# Varying a nanobody against Hyphomonas EthD

An arginine projects from a helical stretch of EthD, an ethyl tert-butyl ether degradation protein from Hyphomonas. Its side chain offers a binder both a positive tip and a long hydrocarbon stem. The binder here was a 118-residue nanobody, numbered sequentially along its chain.

Target sequence: MERYCFIIITVGPDEEDDEYREWYECQHMPDVLDVPGFVSAQRFRLQKAHENMRQYLTLFEIDTDDLDAVMKELRQRAGTNLMPLIKGAGQQTINRLVGRAVTPLLTSAP

Starting nanobody: QVKLEESGGGLVQAGGSLRLSCAASGSGLRLYAMGWFRQAPGKEREFVADIEWKKGKTYYADSVKGRFTIYRDNYKNTVYLQMNSLKPEDTAVYYCNAEIKENYQQYWGQGTQVTVSS

That arginine, the target's Arg75, lay near the nanobody's Asp50 in CDR2 and Asn97, Glu99 and Gln106 in CDR3. Further along the site, CDR3 met the target's Asp68, Met71, Arg96 and Val98, while the framework rested against the target's Gln76 and the loop after it.

All structures and binding outcomes here are computational estimates, and none was measured. Each round made substitutions in the current lead, initially the starting nanobody, and was compared with it.

## Round 1: A33Q and Y104A

With A33Q in CDR1 and Y104A in CDR3, predicted affinity fell sharply, and no reliable pose emerged. The binder's Tyr104 had packed against the target's Leu67, Asp68, Met71 and Val98 and hydrogen-bonded to Asp68. Alanine has neither ring nor hydroxyl, a likely cost, although enlarging the binder's Ala33 beside the target's Arg75 may also have contributed.

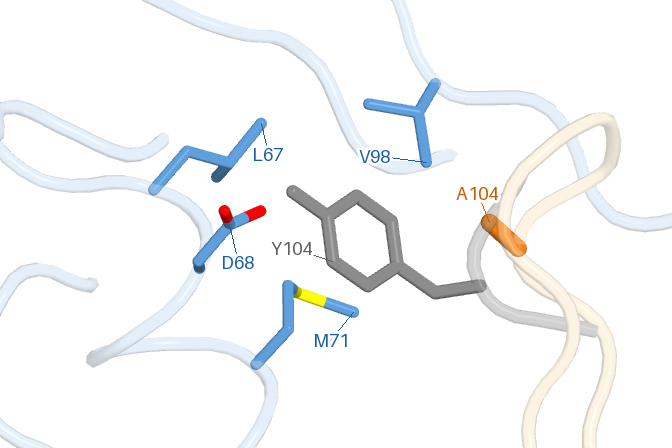
Y104A laid onto the earlier pose near the target's Leu67, Asp68, Met71 and Val98, with the old side chain gray, the new one orange and target residues blue. In every panel, a dashed line is a polar contact in that particular model; only those that persist from model to model count as bonds in the text.

## Round 2: A33V and N103G

A33V with N103G came out behind in the prediction, without a dependable pose. In CDR3, Asn103 had hydrogen-bonded to the target's backbone at Arg96 and Val98 and packed against Arg96 and Leu97. Glycine removes that side chain and may loosen the loop, but its effect could not be separated from that of the bulkier valine.

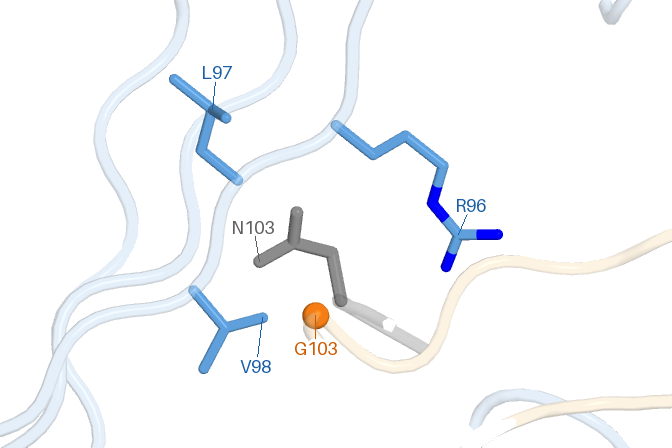
N103G beside the target's Arg96, Leu97 and Val98.

## Round 3: Y59F and N103L

Combining Y59F in CDR2 with N103L was predicted to impair binding severely, and the pose was uncertain. Phenylalanine keeps the ring that Tyr59 had laid against the target's Lys72. Leucine is close to asparagine in size but cannot hydrogen-bond through its side chain, making it the likelier culprit beside the target's exposed backbone.

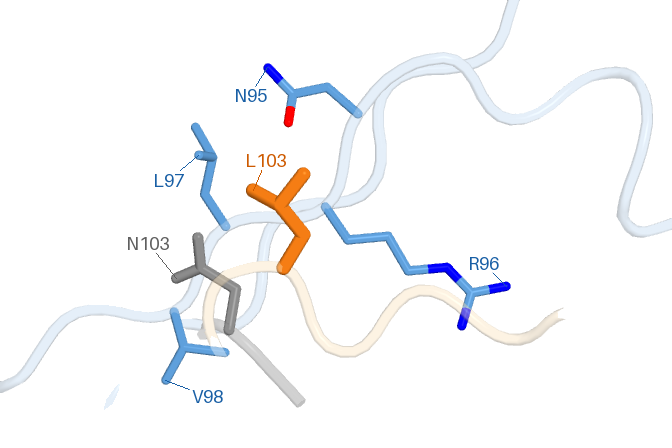
N103L with the target's Asn95, Arg96, Leu97 and Val98.

## Round 4: G35R and D50G

G35R in CDR1 and D50G in CDR2 left the variant far behind in the prediction, with no trustworthy placement. The binder's Asp50 had formed a salt bridge with the target's Arg75 and a hydrogen bond with Gln76. The pair removed that acid and put a bulky positive side chain where Gly35 had just brushed Arg75, so lost attraction, repulsion and crowding were all plausible.

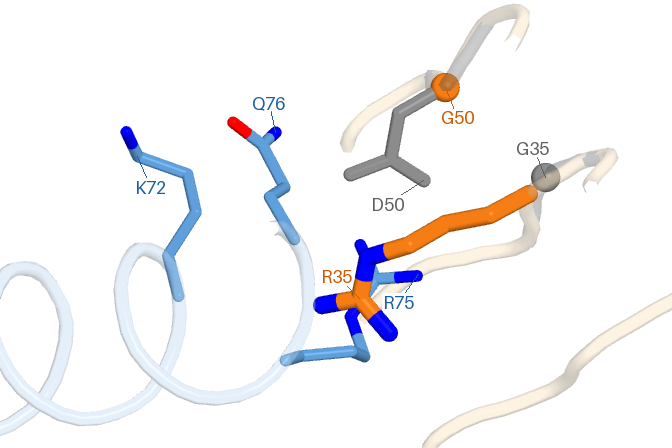
G35R and D50G laid onto the earlier pose, with the target's Lys72, Arg75 and Gln76.

## Round 5: G35N and N97T

After G35N and the CDR3 substitution N97T, predicted affinity was essentially unchanged. The binder's Asn35 only grazed the target's Arg75 and Gln76, and Thr97 lost the hydrogen bond Asn97 had made to Arg75. The binder's Ala33 gained packing on Arg75 while Gln106 lost it, and Asp50 settled against Gln76. These shifts may have balanced out, and the starting nanobody remained the current lead.

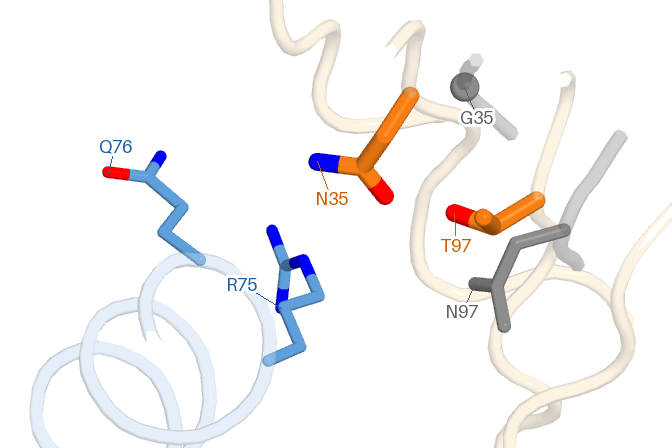
G35N and N97T near the target's Arg75 and Gln76.

## Round 6: E99K and Q106W

E99K and Q106W, both in CDR3, brought a steep fall in predicted affinity and no credible pose. Both original side chains had packed against the target's Arg75. Lysine would place a like charge beside it, and tryptophan needs much more room than glutamine. Either could have disrupted the fit.

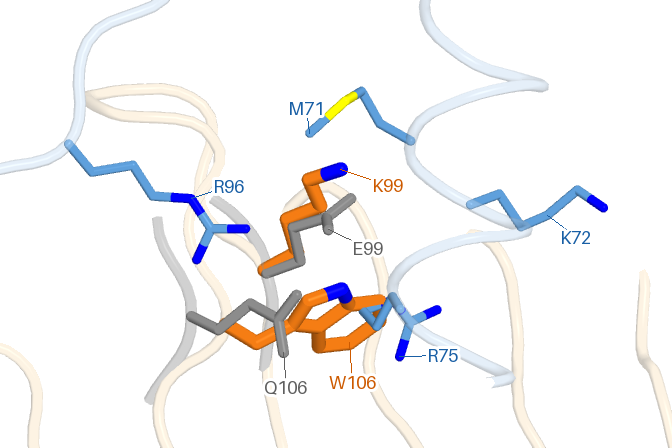
E99K and Q106W laid onto the earlier pose, with the target's Met71, Lys72, Arg75 and Arg96.

## Round 7: D50P and Y104S

The variant carrying D50P and Y104S came out far behind in the prediction and could not be placed with confidence. Proline cannot reproduce Asp50's bonds to the target's Arg75 and Gln76. Serine retains a hydroxyl, but lacks the reach and surface with which Tyr104 met the target's Asp68, Met71 and Val98.

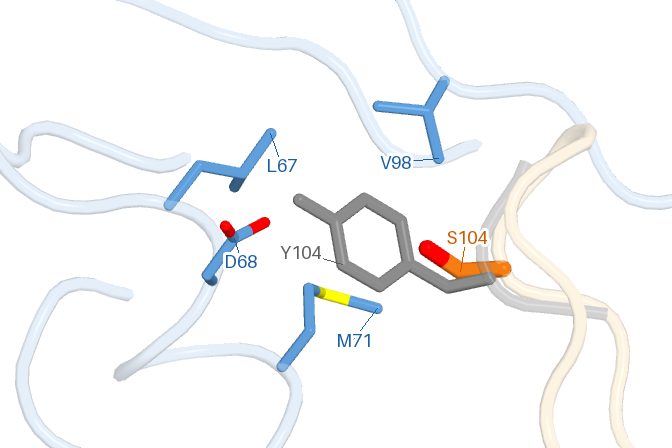
Y104S laid onto the earlier pose near the target's Leu67, Asp68, Met71 and Val98.

## Round 8: Y32R and Q106L

Y32R in CDR1 together with Q106L was predicted to improve binding. Where Tyr32 had scarcely reached the target's Asp68, Arg32 formed a salt bridge with it. Leu106 kept glutamine's packing on the target's Arg75, with a nonpolar surface that may suit the arginine's stem.

The binder's Ala33 also gained packing on Arg75, while Asn97 lost its hydrogen bond there and Asn103 lost its bond to the target's Arg96 backbone and its packing on Leu97. The salt bridge was an appealing explanation, but neither substitution was tested alone. Both were carried forward in the current lead.

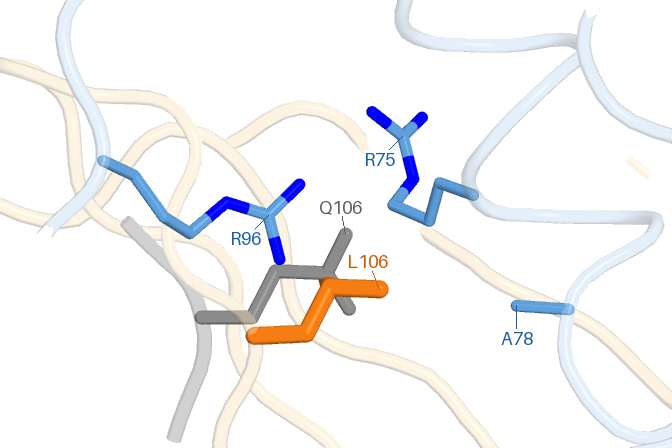
Q106L beside the target's Arg75, Ala78 and Arg96.

## Round 9: Y59I and E99P

Predicted affinity dropped heavily with Y59I and E99P, and no convincing pose was found. In the current lead, Glu99 both packed on the target's Arg75 and formed a salt bridge with it. Proline removes that charge and constrains the CDR3 backbone, while isoleucine replaces the flat ring against the target's Lys72 with a branched chain.

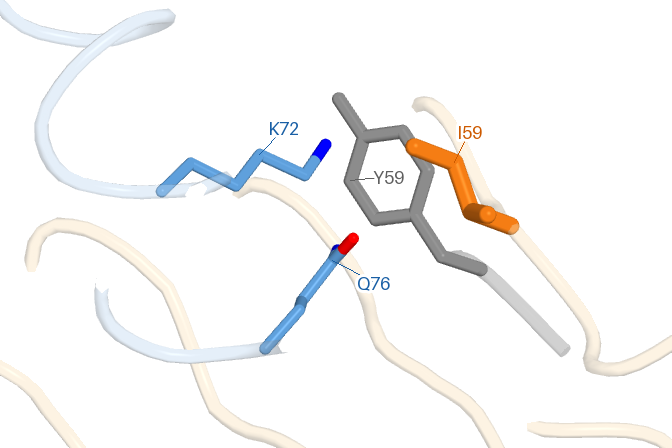
Y59I near the target's Lys72 and Gln76.

## Round 10: E52D and Y59F

E52D and Y59F, both in CDR2, finished about level with the current lead in the prediction and were not kept. Phe59 still packed on the target's Lys72, suggesting that the hydroxyl was dispensable and casting further suspicion on N103L in round 3. The shorter Asp52 lost glutamate's marginal contact with the target's Lys72 and Arg75. Elsewhere, the binder's Asn97 and Asn103 gained contacts, while Ala33 lost its packing.

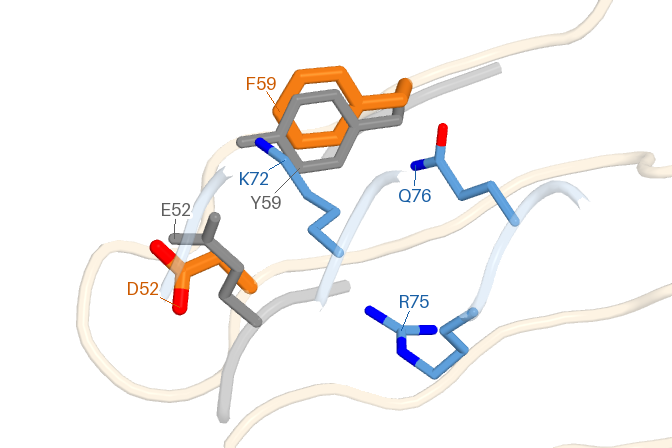
Y59F and E52D with the target's Lys72, Arg75 and Gln76.

## Round 11: R32L and Y59N

R32L paired with Y59N was predicted to impair binding. Uncharged Leu32 lost the salt bridge to the target's Asp68, and Asn59 only skimmed the target's Lys72 and Gln76. In the framework, Phe37 lost packing on the target's Gln76 and Thr80, as did Glu44 on Asn81. The binder's Glu52 gained a salt bridge to Lys72, but its Lys57 came near that same positive charge. The result fitted a role for Arg32, the ring at position 59, or both.

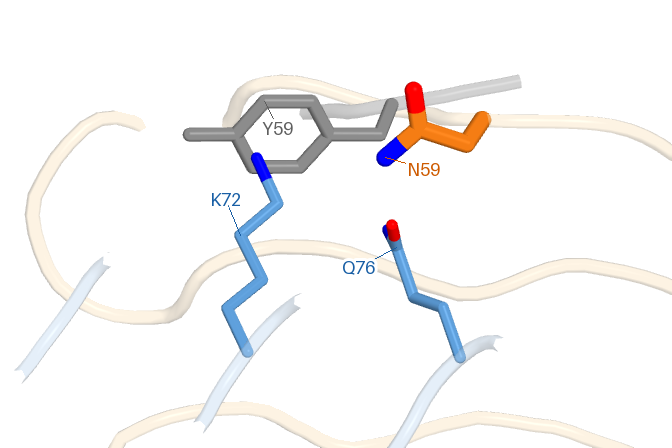
Y59N beside the target's Lys72 and Gln76.

## Round 12: D50S and E52D

With D50S and E52D, the design fell far behind in the prediction. Ser50 kept the hydrogen bond to the target's Gln76 but lost the salt bridge to Arg75, which now paired with the binder's Asp52. Since E52D had been tolerated in round 10, D50S was the likelier cause. An acid at a neighboring position apparently could not stand in for Asp50.

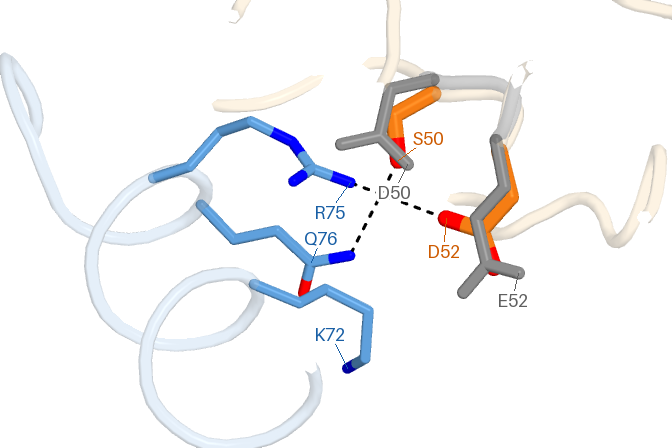
D50S and E52D with the target's Lys72, Arg75 and Gln76.

## Round 13: K54E and I100D

Predicted affinity rose with K54E in CDR2 and I100D in CDR3. Neither position touched the target consistently before or after, so contacts did not explain the gain. The added negative charge might have complemented the target's Lys72, Arg75 and Arg96 from a distance, or the loops might have shifted subtly. Both substitutions joined the current lead.

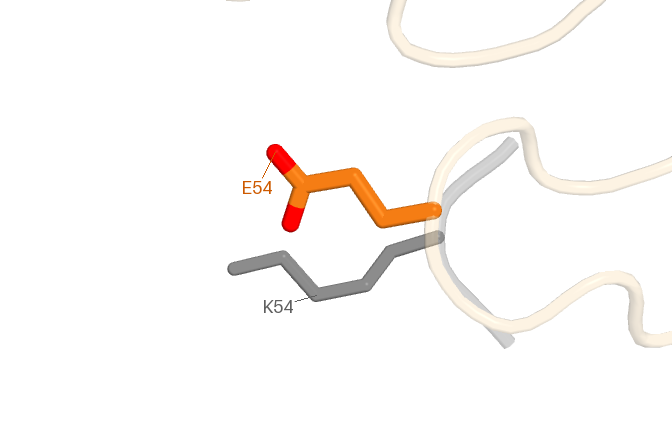
K54E, with no target residue close enough to be drawn.

## Round 14: E99D and Q105Y

The CDR3 pair E99D and Q105Y was predicted to impair binding greatly. Asp99 still packed on the target's Arg75 but lost the salt bridge, perhaps because it is one carbon shorter. Tyr105 kept glutamine's packing on the target's Arg96, reached Thr93 and hydrogen-bonded to the Gly90 backbone, while the binder's Asn103 lost its packing on Arg96. The new contacts did not translate into a better prediction.

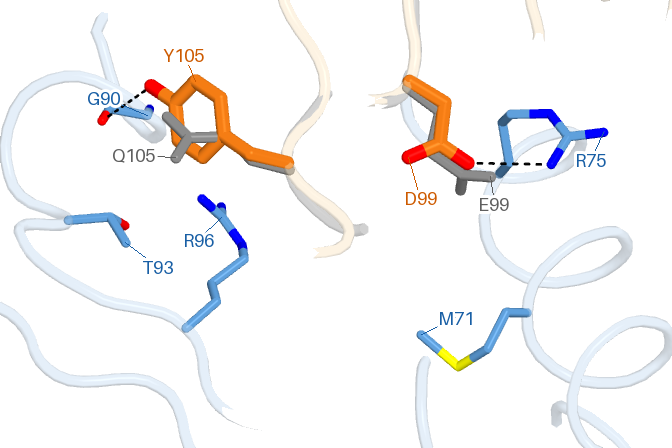
Q105Y and E99D with the target's Met71, Arg75, Gly90, Thr93 and Arg96.

## Round 15: E102L and L106F

E102L and L106F in CDR3 sent predicted affinity sharply down. Position 102 had no lasting target contact with either side chain. Phe106 still packed on the target's Arg75 and also reached Ala78, while the binder's Asn97 gained packing on Arg75 and Ala33 lost it. These modest changes did not account for so large a fall; ring bulk and the lost negative charge were both candidates.

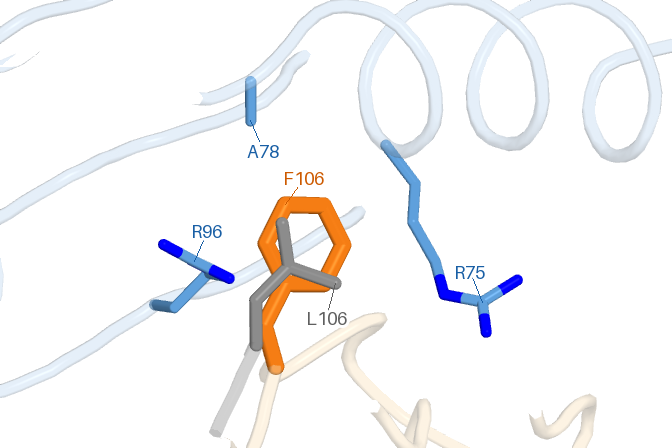
L106F near the target's Arg75, Ala78 and Arg96.

## Round 16: E52F and L106V

E52F with L106V came out a long way behind in the prediction. Phe52 packed on the target's Lys72, where glutamate had only brushed Arg75, but it removed an acid from beside these positive residues. Val106 lost leucine's packing on Arg75, probably for lack of reach. The share of each substitution remained unknown.

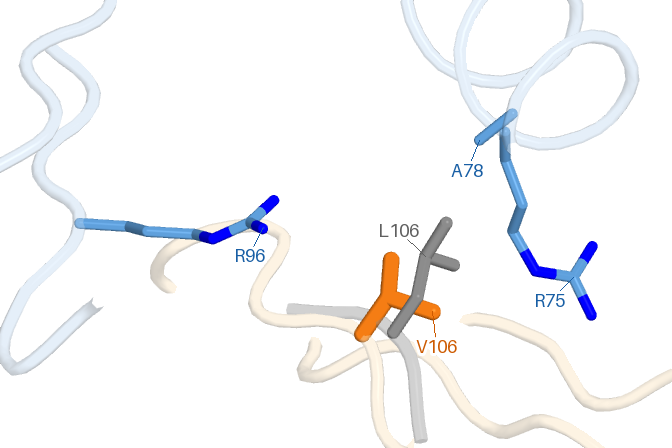
L106V near the target's Arg75, Ala78 and Arg96.

## Round 17: Y59N and Y104E

Y59N and Y104E produced a large fall in predicted affinity and left the pose unresolved. Tyr104 had hydrogen-bonded to the target's Asp68 and packed on Met71 and Val98; glutamate would bring a negative charge to that acidic and nonpolar patch. Y59N, which removed the ring against the target's Lys72, had accompanied a milder loss in round 11, hinting that Y104E did much of the harm.

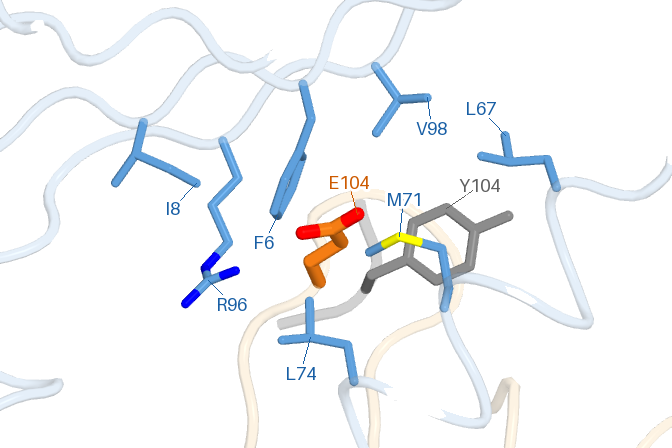
Y104E laid onto the earlier pose, with target residues including Phe6, Leu67, Met71, Leu74 and Val98.

## The final design

The best design overall came from round 13 and carried Y32R, K54E, I100D and Q106L. It came out far ahead of the starting nanobody in the prediction, with a moderately confident modelled interface.

Final nanobody: QVKLEESGGGLVQAGGSLRLSCAASGSGLRLRAMGWFRQAPGKEREFVADIEWEKGKTYYADSVKGRFTIYRDNYKNTVYLQMNSLKPEDTAVYYCNAEDKENYQLYWGQGTQVTVSS

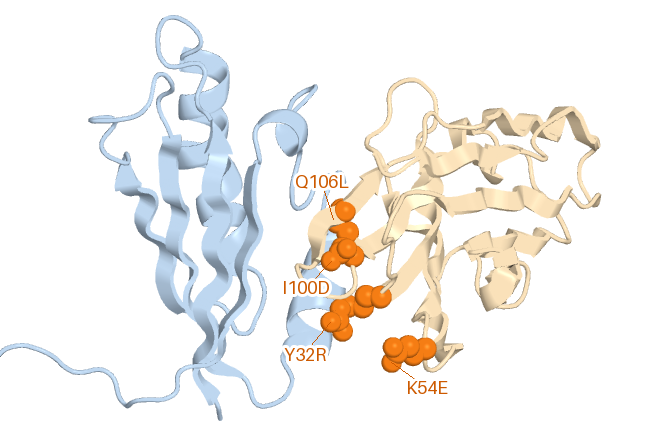
The final complex, with the target pale blue, the binder pale orange and the side chains that differ from the start shown as orange spheres.

## What the predictions favor against this target

Because substitutions came in pairs, these preferences are inferences. Around the target's Arg75, the predictions favored acids with the right placement and reach: the binder's Asp50, which also bonded to the target's Gln76, and Glu99. Small Ala33 and medium-sized Leu106 completed the packing, and variants with valine or an aromatic ring at 106 fared poorly.

At the target's Asp68, they favored a positive Arg32 and the hydroxyl of Tyr104, whose ring covered the target's Met71 and Val98. The target's Lys72 suited an aromatic residue at binder position 59, either tyrosine or phenylalanine. The binder's Asn103 and Gln105 lay against the target's Arg96, and framework residues Phe37, Glu44, Arg45 and Phe47 covered the stretch from the target's Gln76 to Asn81. Acids at binder positions 54 and 100 were favored as a pair despite making no steady contact.

The predictions argued against positive side chains beside the target's Arg75, removing or shortening the acids paired with it, glycine or leucine at binder position 103, and small or acidic replacements for the binder's Tyr104.